Side-chain swaps in a nanobody against a clostridial nuclease

The nanobody covers a surface of a nuclease from Clostridia where two helices flank a short strand, with loops at the rim. Charged side chains, hydrophobic groups and exposed backbone all lie within this patch.

Target sequence: MKDIPLESNIQKDILKYLKSRNDCWFFKAHSGSSYSSKGTPDIIGHYRGLFVGFEVKRPKVGVLSDLQANTIRKINTTGGRAYIVTSVEEVKEILENVG

Starting nanobody: EVQLQASGGGLVQAGGSLRLSCAASGRTGIIQAMAWFRQAPGKEREFVTAIRLIGNITSYTDSVKGRFTISRDNAKNTVYLEMNSLKPEDTAVYYCATDVASGYEVSLRESDYDYWGQGTQVTVSS

The predicted pose of the binder on its target:
Amino acid sequence: MKDIPLESNIQKDILKYLKSRNDCWFFKAHSGSSYSSKGTPDIIGHYRGLFVGFEVKRPKVGVLSDLQANTIRKINTTGGRAYIVTSVEEVKEILENVG
Amino acid sequence: EVQLQASGGGLVQAGGSLRLSCAASGRTGIIQAMAWFRQAPGKEREFVTAIRLIGNITSYTDSVKGRFTISRDNAKNTVYLEMNSLKPEDTAVYYCATDVASGYEVSLRESDYDYWGQGTQVTVSS
């Protein structure tokens, strides 16, 4: 059985990478309350002034809910960018191509 | 808004090959997966293959595995479908589509795809 990293570990690695850059600011969008925005990507912020969200999923086993997909779709169709990612490597690839 | 242009269809004899292209334009930075669907006369549109752009993760319907290959160019705005060992049952209009909210595994459901090309006819004769 292949060892697939936990979502929380993937999130930590992504945040560490983003904090090491000088052209963005991101934070973990975390809420344990009923008034939080439903479907908000796990990590949100800006990259060179552009709103960007990253929804983090485990590779192969992570499930994207309809609510998450609809939120991502809305962000992407209204001027921002939102992506589903499974690793730091995918985040790096995205930021190389966003410009 | 993303525009898709599919091309490369035509008439070919069974056993032959064709290469389809799907070029994306507009706000291509929001595309997360690109897929090919096909619709034979009198049938519902069905999934053929897709590629998740980040990581180049591919999926194929069983009836085309080993015969069809999806790929993309270096600019990542165009996908191709190489179709080999074509059979009369592959006759259909082939549509390309994009999903702006794809997970790790690409969706097989046409309702999850946001932007669609006009389609290109593939006809395979005996």

Every structure, gain, loss and neutral result described here is a computational estimate, not a measurement. Residues are numbered sequentially along each chain, not by an antibody scheme. All swaps are in the nanobody, and each mutant is built on and compared with the current lead, initially the starting design.

The first mutant combines R27->N, G29->M and A101->Y, and is expected to hurt severely. Beforehand, R27 hydrogen-bonds to the backbone of target N76, G29 grazes target R81 and Y83, and A101 nestles against target A69, I72 and R73. The mutant cannot be placed reliably. Tyrosine may be too bulky beside that helix, but its effect is not isolated.

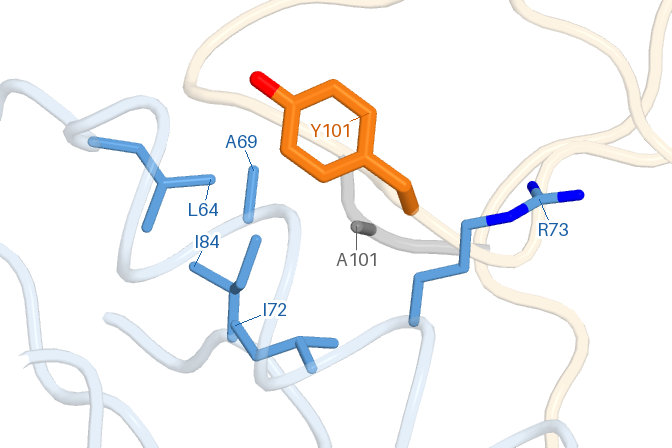
A101->Y near target L64, A69, I72, R73 and I84, with the old side chain gray, the new one orange and target residues blue. The close-ups each come from a single predicted structure, whose polar contacts are dashed; the description keeps to bonds found in a majority of the models.

V100->I, in CDR3, is expected to help and becomes the current lead. Both residues rest against target R73 and hydrogen-bond through their backbone to target N76. The extra carbon may fill the space better, although the unchanged contacts do not establish this.

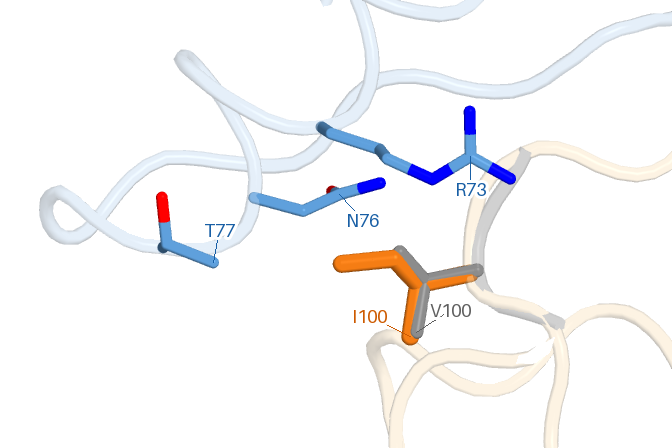
V100->I beside target R73, N76 and T77.

R109->K should make little difference and is not kept. The CDR3 arginine only brushes target D66 and lysine has no stable partner, suggesting a peripheral position.

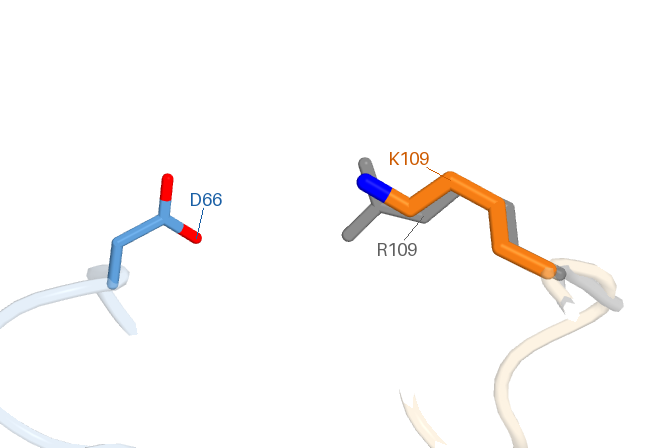
R109->K with target D66.

In CDR1, Q32->K is expected to hurt. Lysine still lies against target Y83 but loses glutamine's hydrogen bond to the backbone of target A82, and the backbone bond from binder G29 to Y83 also disappears. An amide probably suits this exposed strand better than a charged amine.

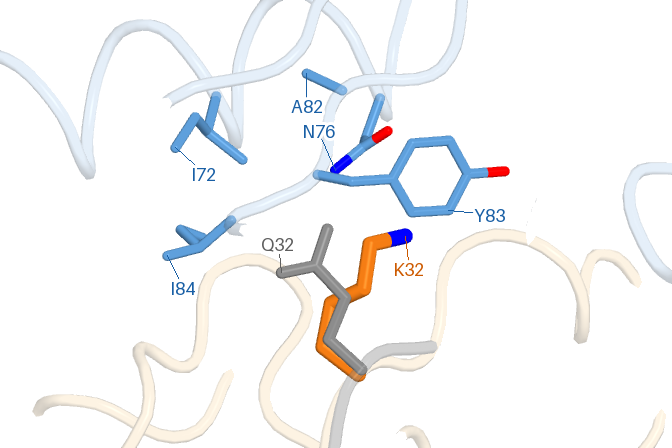
Q32->K near target A82, Y83 and I84.

Pairing Y104->F with Y115->H is also expected to hurt. Phenylalanine retains tyrosine's packing against target P59, K60 and T86, while histidine gives up a faint contact with target T77. Binder G29 again loses its bond to target Y83, but neither swap can be singled out as the cause.

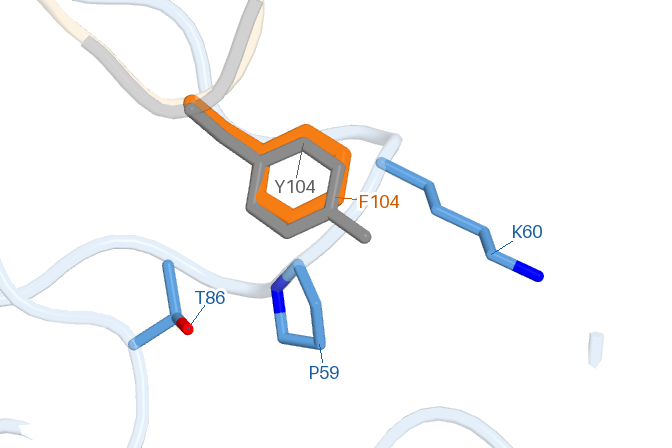
Y104->F against target P59, K60 and T86.

G29->H with Q32->V is expected to hurt badly. The original residues hydrogen-bond to target Y83 and A82, respectively, and the mutant has no dependable modelled position. Valine lacks glutamine's amide and histidine needs more room than glycine, so either could disturb the fit along the strand.

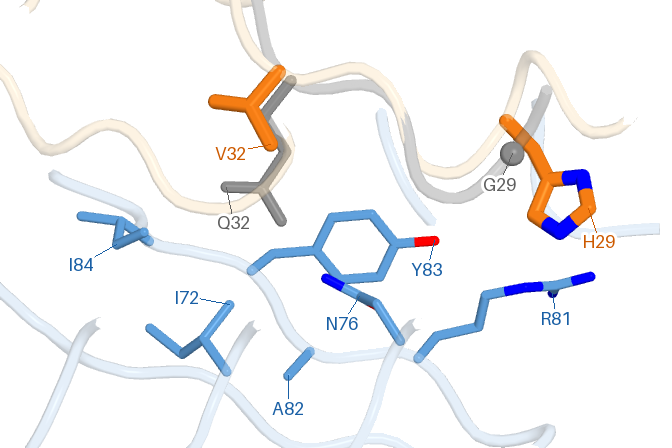
G29->H and Q32->V along target R81, A82, Y83 and I84.

Together, D99->E and S102->F are predicted to hurt greatly. The salt bridge from D99 to target R73 disappears although the charge is conserved, and phenylalanine, like serine, only skims target L64 and I84. These contacts do not settle whether the longer acid or the large ring is responsible.

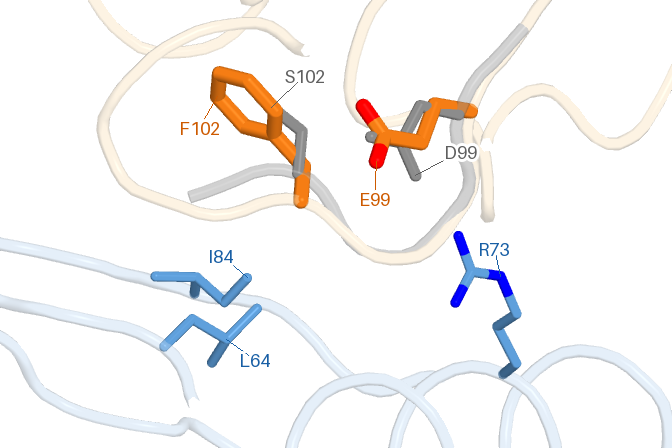
S102->F and D99->E with target L64, R73 and I84.

For G29->S, the expected effect is neutral, and glycine stays. Serine preserves the backbone bond to target Y83 and adds packing and a hydrogen bond with target R81. The additional contacts bring no evident benefit.

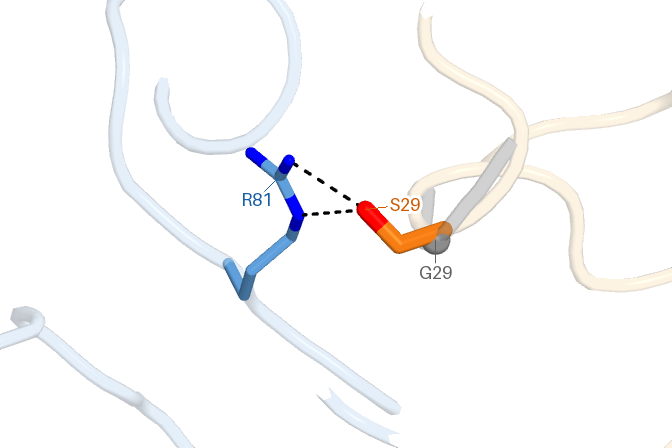
G29->S beside target R81.

G103->L is expected to hurt substantially. Glycine lies just within reach of target L64 and I84, whereas leucine presses against L64. That hydrophobic contact does not explain the loss; CDR3 may need glycine's small size or backbone freedom here.

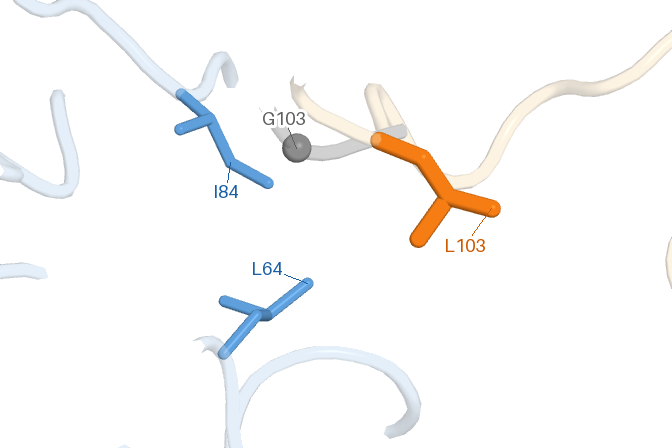
G103->L near target L64 and I84.

The combination of Y104->Q and D112->Q is expected to help, and both join I100 in the current lead. Q104 keeps tyrosine's contacts with target P59 and T86 and trades packing on target K60 for a hydrogen bond to its backbone. Position 112 retains its backbone bond to target R73. Elsewhere, binder G29 and Q32 lose their contacts with target Y83. The new loop bond is a plausible source of the gain, though the swaps are not tested separately.

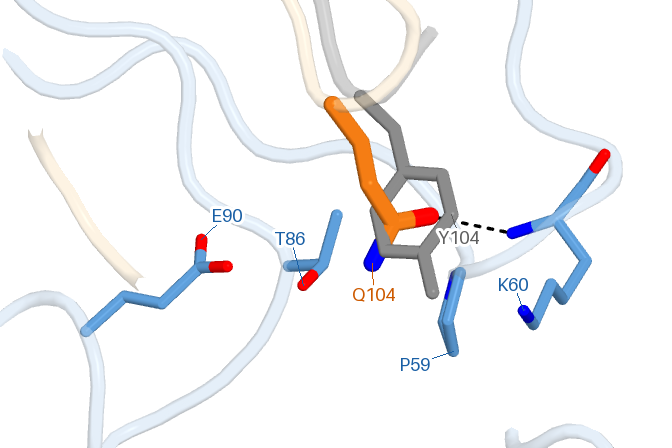
Y104->Q among target P59, K60, T86 and E90.

A mutant carrying I30->R, Q32->Y and R52->H is expected to hurt severely. In the current lead, I30 leans on target N76 and R81, Q32 bonds to target A82, and R52 in CDR2 engages both the backbone of target I84 and the charge of target E90. No reliable complex emerges after the swaps. Repulsion from R81, crowding at the strand and loss of the salt bridge could each contribute.

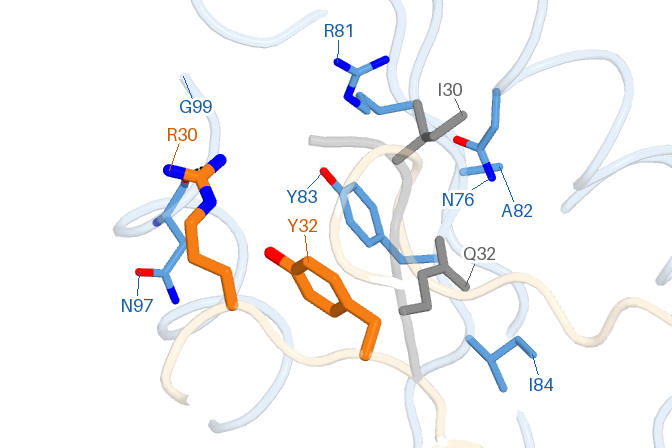
Q32->Y and I30->R near target N76, R81, A82 and Y83.

Changing three CDR3 residues, S102->K, G103->I and Q112->W, is likewise predicted to hurt badly. Originally the first two graze target I84 and the third bonds through its backbone to target R73; the mutant's placement is uncertain. All three swaps add bulk, which this loop may be unable to accommodate.

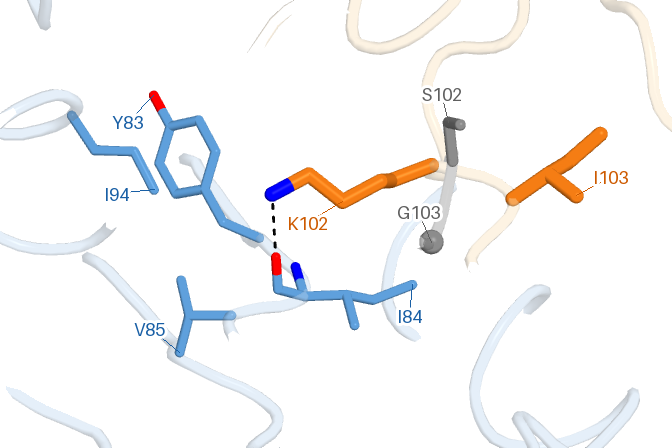
S102->K and G103->I with target Y83, I84, V85 and I94.

On its own, Q32->L is expected to hurt greatly. Leucine packs against target Y83 but cannot make the side-chain bond to target A82, and a new bond from binder Q104 to the backbone of target R58 does not compensate. Together with the lysine result, this suggests that position 32 matters chiefly for its hydrogen bond.

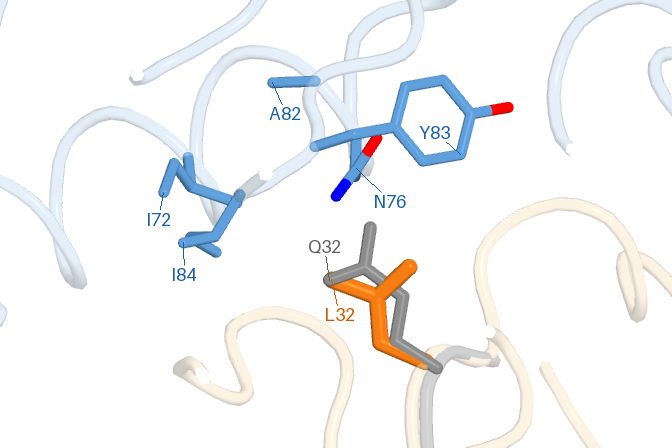
Q32->L near target A82, Y83 and I84.

The swap A101->D is expected to hurt severely. Alanine's methyl group fits against target A69, I72 and R73, whereas the aspartate mutant yields no trustworthy arrangement. Burying a carboxylate in this largely nonpolar niche is probably costly, even with an arginine nearby.

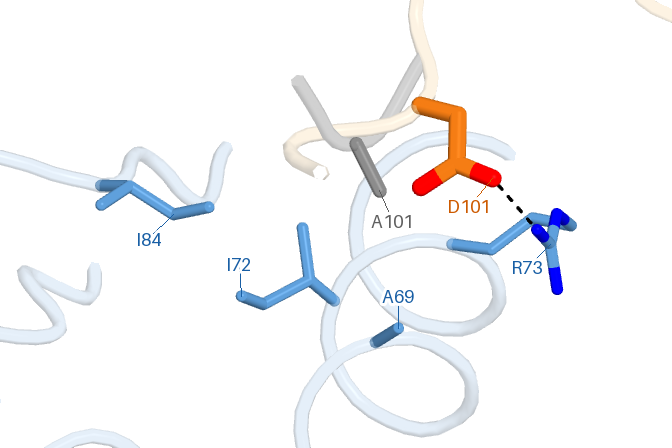
A101->D among target A69, I72, R73 and I84.

G55->R, D99->Q and S102->V are jointly expected to help, and all three enter the current lead. In CDR2, R55 keeps the backbone bond to target E93 and adds packing against target E90, bringing positive charge to an acidic helix. Q99 gives up the salt bridge to target R73, and V102 only brushes target L64 and I84. Binder Q104 gains backbone partners in target R58 and G62, and binder Q112 gains a further bond to R73 as binder A101 loses contact with it. No swap can claim the gain alone, but the salt bridge at 99 appears dispensable in this setting.

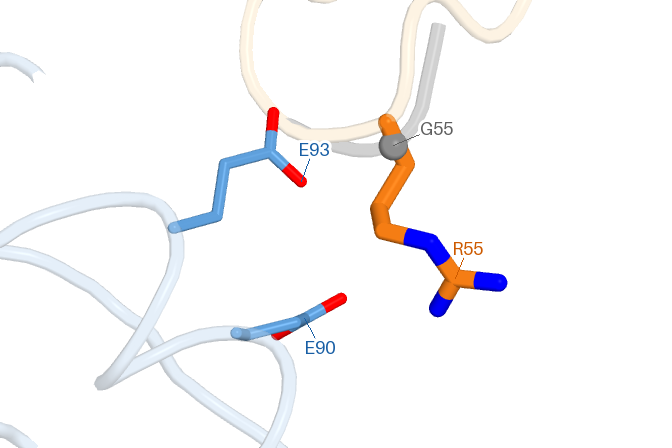
G55->R beside target E90 and E93.

Repeated in this background, G29->S is expected neither to help nor to hurt, and is not adopted. Glycine now makes a backbone hydrogen bond to target R81, and serine substitutes a bond of its own, apparently an even exchange.

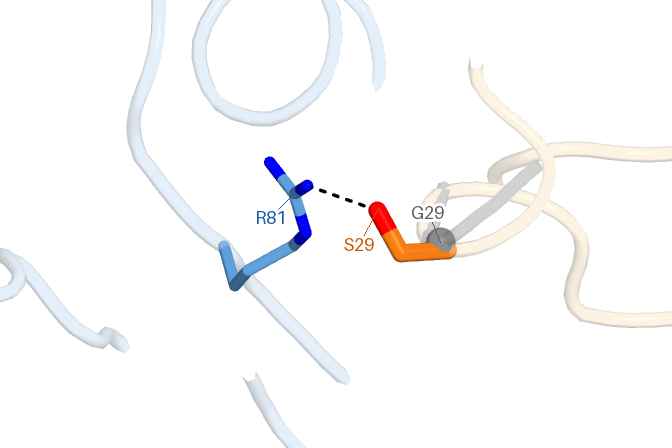
G29->S with target R81.

I100->Q is predicted to hurt substantially. The backbone bond to target N76 survives, but packing against target R73 is lost, as is the contact between binder I30 and target R81. Valine and isoleucine both pack there, which suggests a need for a branched hydrophobic side chain.

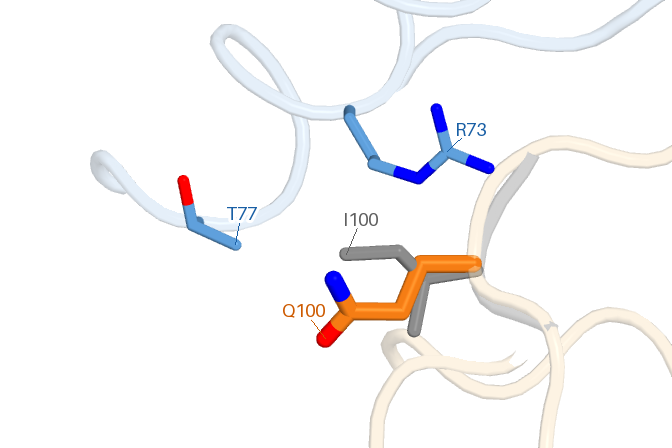
I100->Q near target R73 and T77.

The best design overall carries G55->R, D99->Q, V100->I, S102->V, Y104->Q and D112->Q. It is predicted to be far better than the starting nanobody, with a confidently modelled interface.

Best design: EVQLQASGGGLVQAGGSLRLSCAASGRTGIIQAMAWFRQAPGKEREFVTAIRLIRNITSYTDSVKGRFTISRDNAKNTVYLEMNSLKPEDTAVYYCATQIAVGQEVSLRESQYDYWGQGTQVTVSS

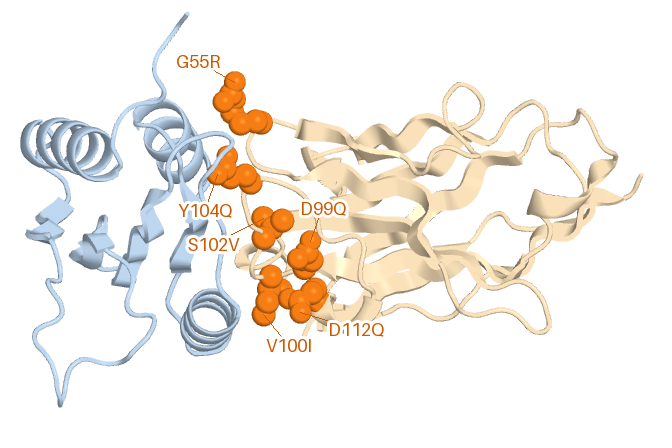
The whole complex, with the target pale blue, the nanobody pale orange and side chains that differ from the start as orange spheres.

The predictions favor a binder that meets the target helix around R73 with isoleucine at 100 and a small, nonpolar alanine at 101, supported by hydrogen bonds from Q112 and a salt bridge from D114. Exposed target backbone favors glutamine, at binder position 32 for the strand and probably at 104 for the loop. Binder I30 packs against target N76 and R81, while binder R27 bonds to the backbone of target N76 and T77. The acidic helix bearing target E90 and E93 is covered by binder R52, I54 and R55, which combine positive charge with hydrophobic packing.

The predictions disfavor losing the amide at binder position 32, or placing a polar side chain at 100, an acid at 101 or bulk at 103. An added contact alone, as at 29 or 103, is no assurance of stronger predicted binding.